# Side-chain changes in a minibinder against an archaeal ACT domain protein

The target is an ACT domain-containing protein from an unclassified Candidatus Bathyarchaeota archaeon.

Target sequence: MSEKARQPPTITEVVSVGDKYEIRLPESVCKAFEMTPGTRLLLTADPAVGEIVMNVAARPESLLAEARMVIDNHPGAMAKITGKIAEENVNIVMFLLPASAKETISGTMLLDLSKSKKTLRDIEKTISGLDVVKNITTKLL

Starting binder sequence: MKIRVRETPGRILFRFESDSGEVVYIIIEYELDEESIELAQQKKEEIIQAVVEDFEPALDDYLKSLKEN

The predicted pose of the binder on its target:
């Protein structure tokens, strides 16, 4: 039992950018992260630091949606929004927000609807009904 | 809950991970003019603390709600 407690090895590979800016992920990486065709990656790239980071965001069958919303910028607004989303069995993958002192702010969520029994339109209506949400627009990705 | 913070000149990325492995990213993005970036850098630790204090309880409740459903 103790002799089998080892961590997965770190993978180091050189990957070249090809035609149309495509890259081919090494098989070793895809196996280690259980990636299959259609797996969704969240890519965060920062030219100022020279870093590109990828995280597995969703399985190929996942229903991902982008939600852009204008929301109140006060304590408790986030709890109301996230609490309502949890009631719908929706996973929040990412929430992007501006650093702002304005009374309302525009934010973007990436949502995984795969476990929800409701449509994106139903979820949009539910979130739109919160008093802290002034506007919401969604689209499937 | 594990919280990891990654900073770049224009963004602060927070990775919130539940004990069961669910992950939520919170990304705070600054306006890209020099004044906004300079001010954010001067108040970076205050911004991080405020985001953690605001988001950790909400996300903890959210993640617990997912387990019960």
């Amino acid at each position: 039992m103790s002799e089998k407690a080892r961590q997965p090895p770190t993978i180091t590979e050189v990957v070249s950018v090809g035609d149309k800016y495509e890259i081919r992920l090494p098989e070793s990486v895809c196996k280690a992260f259980e990636m299959t065709p259609g797996t969704r990656l969240l890519l965060t790239a920062d030219p100022a630091v020279g870093e590109i980071v990828m995280n597995v965001a969703a399985r190929p069958e996942s229903l991902l949606a982008e939600a852009r919303m204008v929301i109140d910028n006060h304590p408790g607004a986030m709890a109301k929004i996230t609490g309502k989303i949890a009631e719908e069995n929706v996973n929040i993958v990412m929430f992007l927000l501006p650093a702002s002192a304005k009374e309302t702010i525009s934010g973007t969520m990436l949502l995984d609807l795969s476990k929800s029994k409701k449509t994106l339109r139903d979820i949009e209506k539910t979130i739109s009904g919160l008093d802290v949400v002034k506007n919401i627009t969604t689209k499937l990705l | 809950m594990k919280i990891r913070v990654r900073e770049t000149p224009g963004r602060i990325l927070f990775r919130f991970e539940s004990d069961s492995g669910e992950v939520v990213y919170i990304i705070i993005e600054y306006e890209l003019d020099e004044e906004s970036i300079e001010l954010a850098q001067q108040k970076k630790e205050e911004i991080i603390q405020a985001v953690v204090e605001d988001f950790e309880p909400a996300l903890d409740d959210y993640l617990k709600s997912l387990k019960e459903n």

All structures and binding effects described here were predicted by computation, and none were measured.

## Design 1: P9L

Changing the binder's P9 to leucine left predicted affinity about the same. Both side chains rested against target V49 from a binder loop, and leucine found no additional partner. The starting binder remained the parent sequence, the best so far and the basis for the next change.

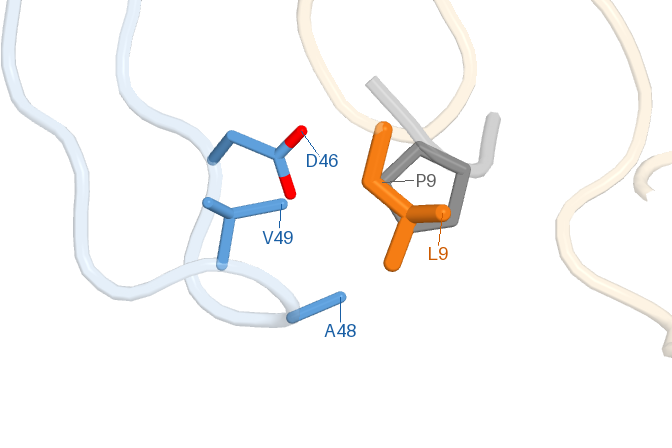
P9L near target D46, A48 and V49, with the old side chain in gray, the new one in orange and target residues in blue. Only one of the repeated predictions is pictured each time, with dashes for its possible hydrogen bonds; only those that persist from model to model count as bonds in the text.

## Design 2: I26T/I28Q/D54N/L66K

The I26T/I28Q/D54N/L66K design was a poorer predicted binder and was dropped. It could not be placed reliably on the target, so its contacts are unknown. In the parent sequence, I28 on the binder's third strand lay against target L97 and A99, while the other three residues made only glancing contact. Polar groups at 26 and 28 may have suited this nonpolar surface badly, but no single change can be blamed.

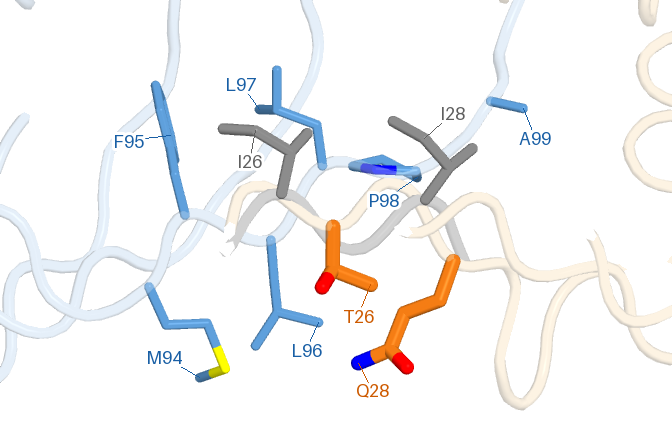
I28Q and I26T beside target residues M94 through A99.

## Design 3: I26V

Predicted affinity was higher with I26V. Isoleucine on the third strand had only grazed target F95, whereas valine settled against the ring, and binder R11 gained a contact with target T44. Valine keeps the branched shape that favors strands, and being one carbon smaller may have let it sit more snugly. This design became the parent sequence.

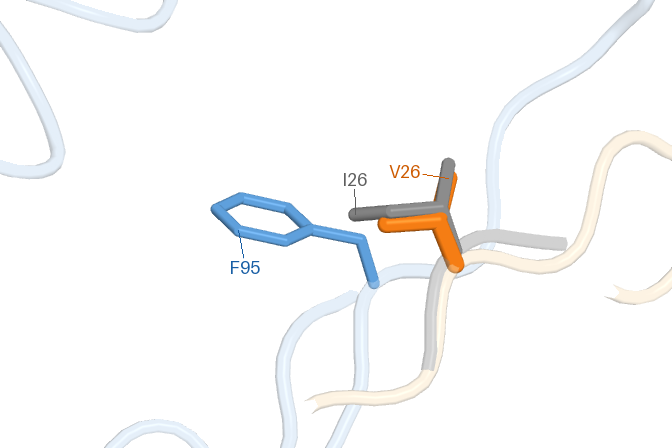
I26V next to target F95.

## Design 4: L59W

L59W lowered predicted affinity and was not kept. The leucine, in the binder's helix, had only brushed target T82. With tryptophan there was no dependable model of the complex, so crowding by the large ring is only a possible explanation.

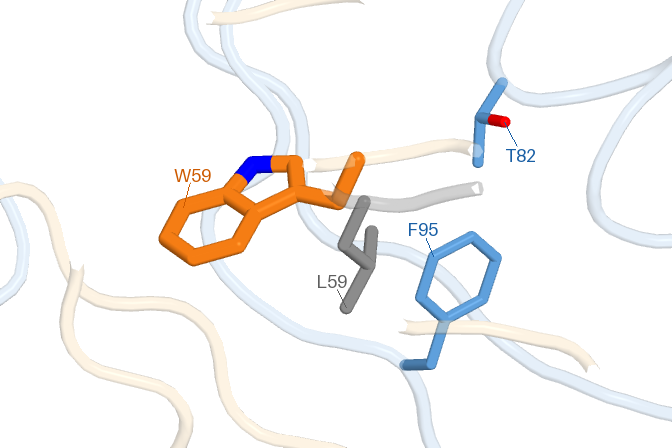
L59W, overlaid on the parent sequence's pose, with target T82 and F95.

## Design 5: S65I

S65I made a far better predicted binder. Serine, near the end of the binder's helix, had scarcely reached target A86, but isoleucine lay across G83, A86 and E87 of a target helix. Glycine and alanine leave a shallow surface that a larger nonpolar side chain can cover, which probably explains the gain.

Binder V24 also met target F95, and binder L66 and N69 engaged target N89, although binder Y62 lost a hydrogen bond to the backbone of target V90. S65I was carried forward.

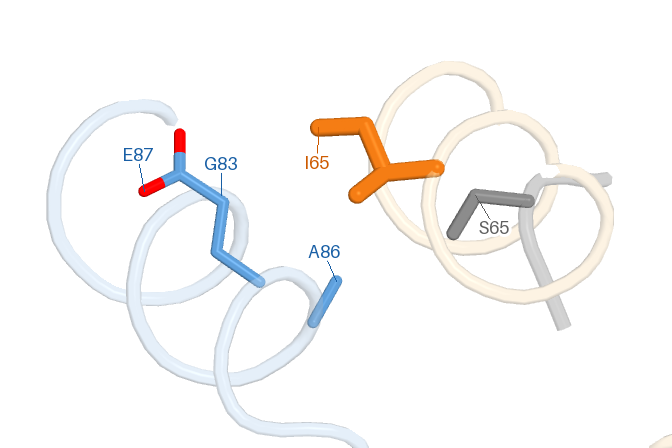
S65I with target G83, A86 and E87.

## Design 6: D54E

With D54E, predicted affinity was essentially unchanged. Aspartate in the binder's helix had skimmed target P75, G76 and M78, and the longer glutamate made firmer contact with M78. Binder T8 and V24 added contacts with target E51 and I92, respectively, while the hydrogen bond from binder N69 to target N89 disappeared. These differences may have offset one another, and the parent sequence stood.

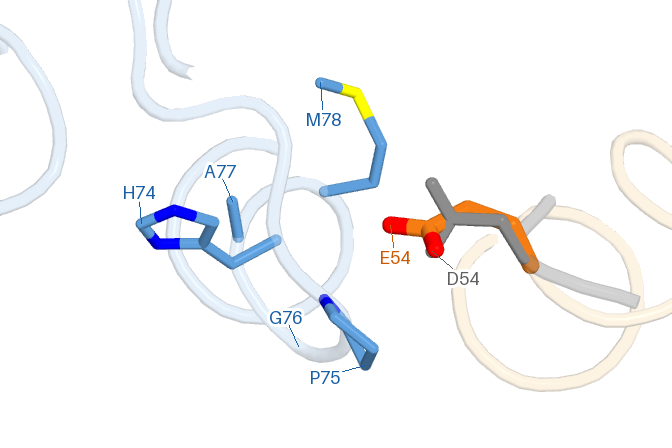
D54E alongside target residues H74 through M78.

## Design 7: V26L/E29L/L59M/L66I

Predicted affinity was much lower for V26L/E29L/L59M/L66I, which was discarded. Some local contacts grew: binder L26 reached target L97 as well as F95, and binder M59 met target T82 and F95. Binder L29 preserved glutamate's contact with target L96 and its backbone hydrogen bonds, while I66 kept target A86 but lost N89.

Elsewhere, the salt bridge from binder R6 to target E51 gave way to a hydrogen bond from T8, and binder V24 and Y25 lost their close fit with target F95 and N55. The new side chains around F95 may have disturbed their neighbors, though the four effects cannot be separated.

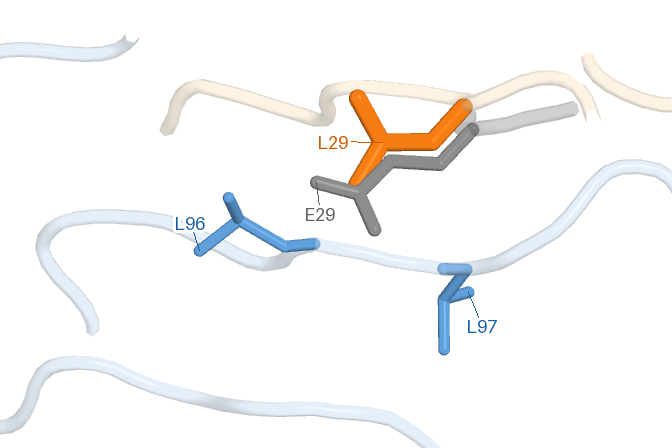
E29L beside target L96 and L97.

## Design 8: R6L/Y25F/I65L/L66K

Combining R6L/Y25F/I65L/L66K gave a poorer predicted binder. Leucine at 6, on the first strand, could not replace arginine's salt bridge to target E51. Binder F25 kept tyrosine's contacts, but L65 covered only target A86, giving up G83 and E87. Binder K66 traded contacts with target A86 and N89 for a hydrogen bond to N91, and binder N69 also let go of N89. The lost charge pair and the reduced helix coverage are both plausible causes. The parent sequence was retained.

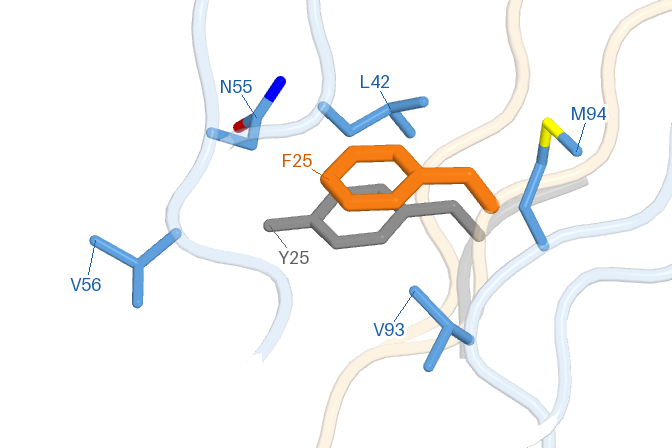
Y25F among target L42, N55, V56, V93 and M94.

## Design 9: E34D

E34D made no appreciable difference to predicted affinity and was not adopted. Neither acidic residue made lasting contact with the target from this binder loop. Binder V24 picked up target I92, with no evident benefit.

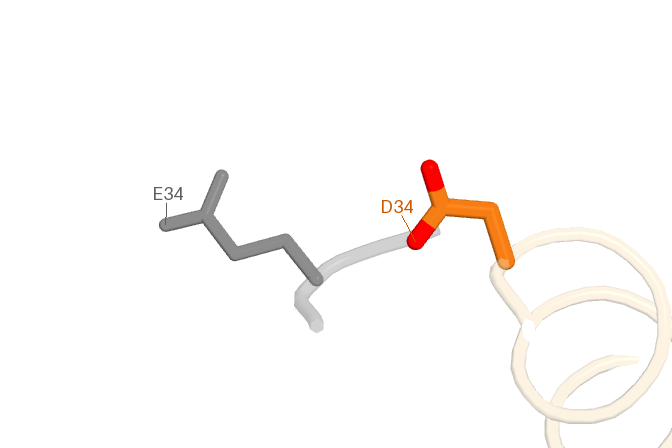
E34D, with the parent sequence overlaid on the new pose and no target residue near enough to show.

## Design 10: L13F/L39A/E45D/D54E

The L13F/L39A/E45D/D54E design was a better predicted binder and became the parent sequence. On the binder's second strand, L13 had only grazed target N55, whereas F13 rested on target T44. Nearby, binder R11 formed a salt bridge with target D46. Binder E54 lay against target M78 and hydrogen-bonded to its backbone, while binder Y30 lost target A99. Helix positions 39 and 45 had no persistent target contact before or after.

Since D54E alone had been neutral, the gain probably involved the other changes. The new aromatic contact is a reasonable candidate, but it was not tested separately.

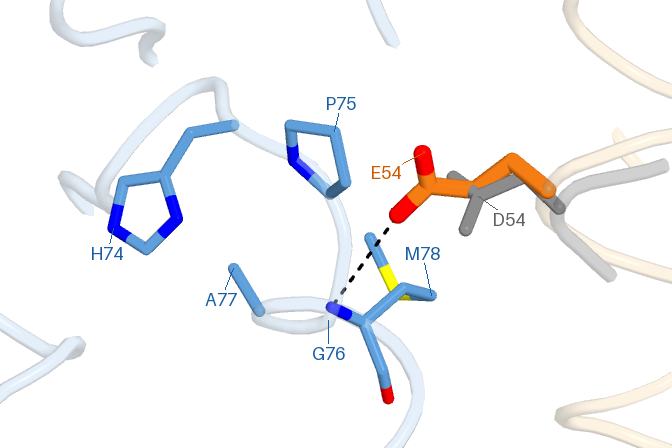
D54E with target H74, P75, G76, A77 and M78.

## Design 11: T8K/Y25F/I28L/L66N

T8K/Y25F/I28L/L66N brought a large drop in predicted affinity and was set aside. Binder K8 swapped threonine's contact with target V49 for a salt bridge to E51, while the bridge between binder R11 and target D46 vanished. Lacking a hydroxyl, binder F25 could not hydrogen-bond to target N55, and L28 held target L97 but not A99. Binder N66 exchanged contacts with target A86 and N89 for hydrogen bonds to N91 and the V90 backbone. The new polar bonds apparently did not make up for the combined losses.

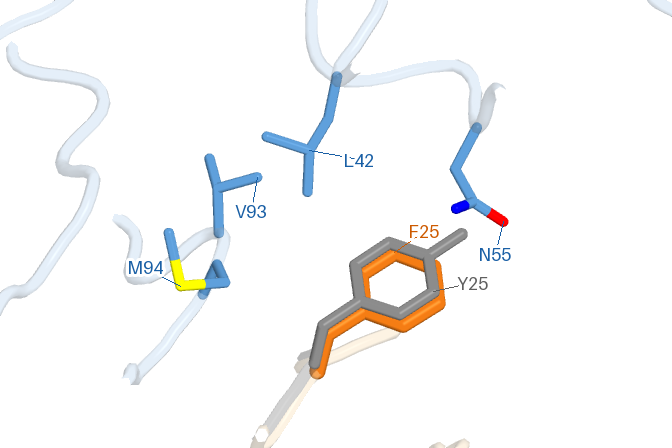
Y25F with target L42, N55, V93 and M94.

## Design 12: Q42R

Predicted affinity was far lower with Q42R, so the parent sequence stayed. Neither residue at this helix position had steady contact with the target, yet the binder shifted. Its V24 and I28 lost target F95 and L97, its E54 lost the hydrogen bond to target M78, and its E35 met target A101. The contacts do not explain why this change moved the binder.

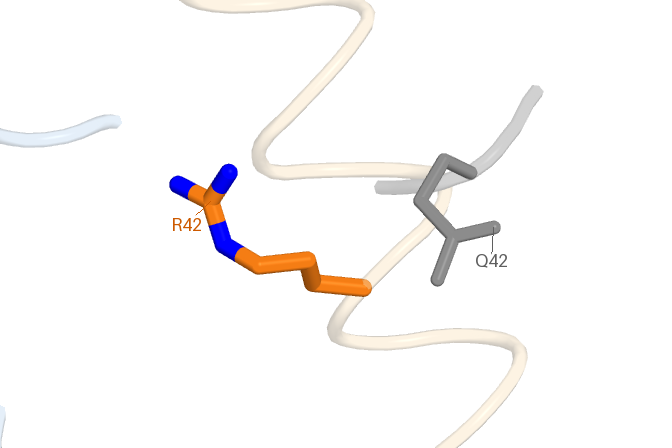
Q42R, with the parent sequence overlaid on the new pose and no target residue within drawing range.

## Design 13: F55S

F55S produced a much poorer predicted binder and was rejected. From the binder's helix, the phenylalanine had nestled among target M78, F95 and L97, and serine held none of them. Binder V24, I28 and E54 also lost interactions with those same residues. The ring probably anchored a hydrophobic cluster that a small polar side chain could not fill.

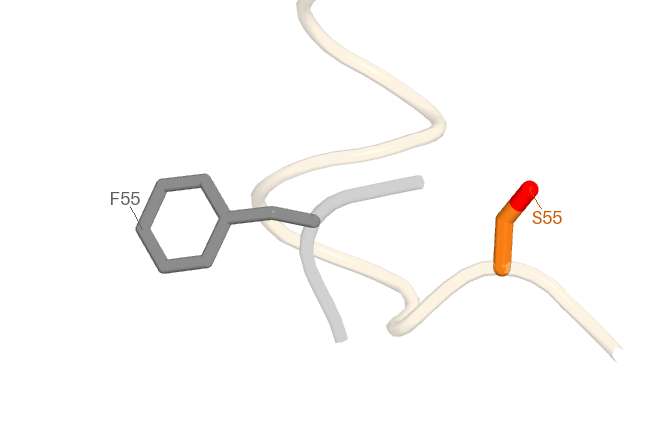
F55S, with the parent sequence overlaid on the new pose and no target residue close enough to draw.

## Design 14: A58F

A58F sharply lowered predicted affinity and was not kept. Alanine in the binder's helix had touched only target A79, while phenylalanine also reached M78 and T82. Binder E54 lost its hold on target M78 and met P75 instead, and binder Y30 and N69 gained contacts. The ring may have been too bulky where the two helices approach closely, so that more contacts came with a worse fit.

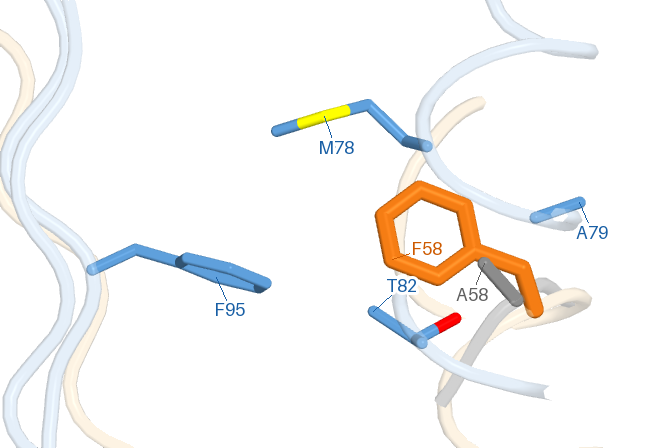
A58F among target M78, A79, T82 and F95.

## Design 15: F55G

Predicted affinity was again much lower with F55G, and the parent sequence was kept. Glycine made none of the ring's contacts with target M78, F95 and L97. The binder moved, with its Y25 meeting target L42 and V56 and its L63 meeting target T82, while its V24 and E54 lost their partners. Glycine can also weaken a helix, but the similar result with serine points to the missing ring as the shared cause.

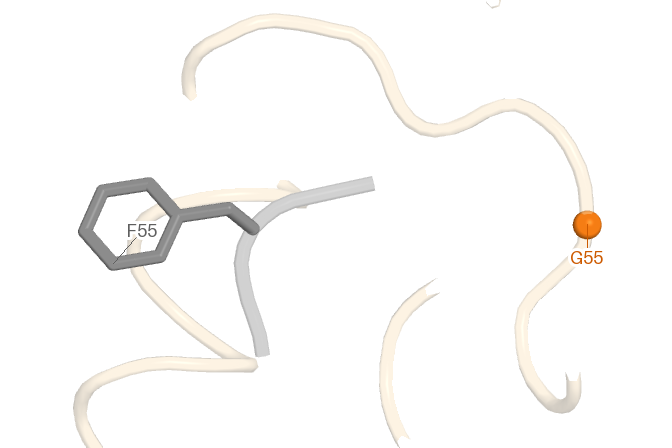
F55G, with the parent sequence overlaid on the new pose and no target residue near enough to appear.

## Design 16: Y62N

The Y62N design was a far poorer predicted binder and was dropped. Tyrosine in the binder's helix had lain against target T82, A86 and I92 and hydrogen-bonded to the I92 backbone. Asparagine merely brushed target N91. The binder shifted, and its V24, I28 and E54 lost interactions despite new ones at Y25 and L66. Asparagine probably lacked both the reach and the nonpolar surface to span the target's helix and strand.

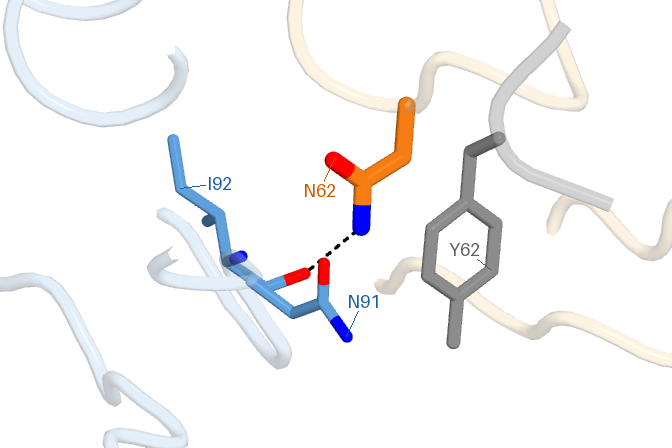
Y62N, with the parent sequence overlaid on the new pose, near target N91 and I92.

## The resulting binder

Design 10 was the best overall, carrying L13F/I26V/L39A/E45D/D54E/S65I. Its predicted affinity was far higher than that of the starting binder, and its interface was modelled with confidence.

Final binder sequence: MKIRVRETPGRIFFRFESDSGEVVYVIIEYELDEESIEAAQQKKDEIIQAVVEEFEPALDDYLKILKEN

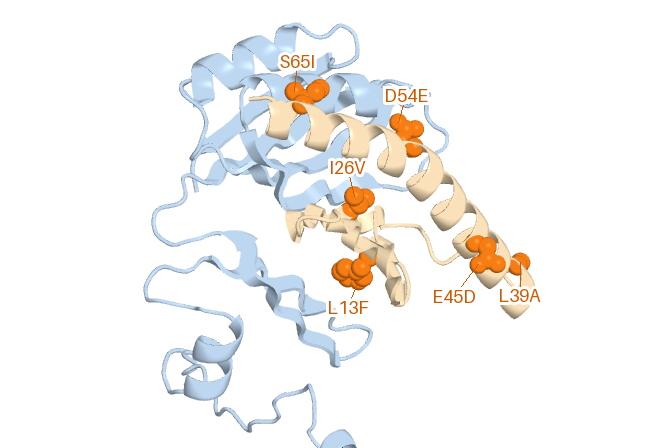
The whole final complex, with the target in pale blue, the binder in pale orange and side chains that differ from the start as orange spheres.

## What this target wants from a binder

The predictions favored a binder strand paired with the target's strand, through backbone hydrogen bonds from binder positions 25, 27 and 29 to target V93, F95, L97 and A99. Valine at binder 26 suited target F95, and isoleucines at 27 and 28 covered the neighboring nonpolar residues.

Along the binder's helix, the predictions favored a large hydrophobic ring at 55 for target M78, F95 and L97, a small alanine at 58 opposite target A79, tyrosine at 62 reaching target I92, and isoleucine at 65 over target G83, A86 and E87. The best design also paired binder R6 and R11 with target E51 and D46 and retained F13, Y25 and L66, although their individual contributions were not isolated.

The changes to avoid, by these predictions, were shrinking binder 55 or 62, placing a bulky ring at 58 or 59, and introducing arginine at 42, even though that position made no steady contact with the target.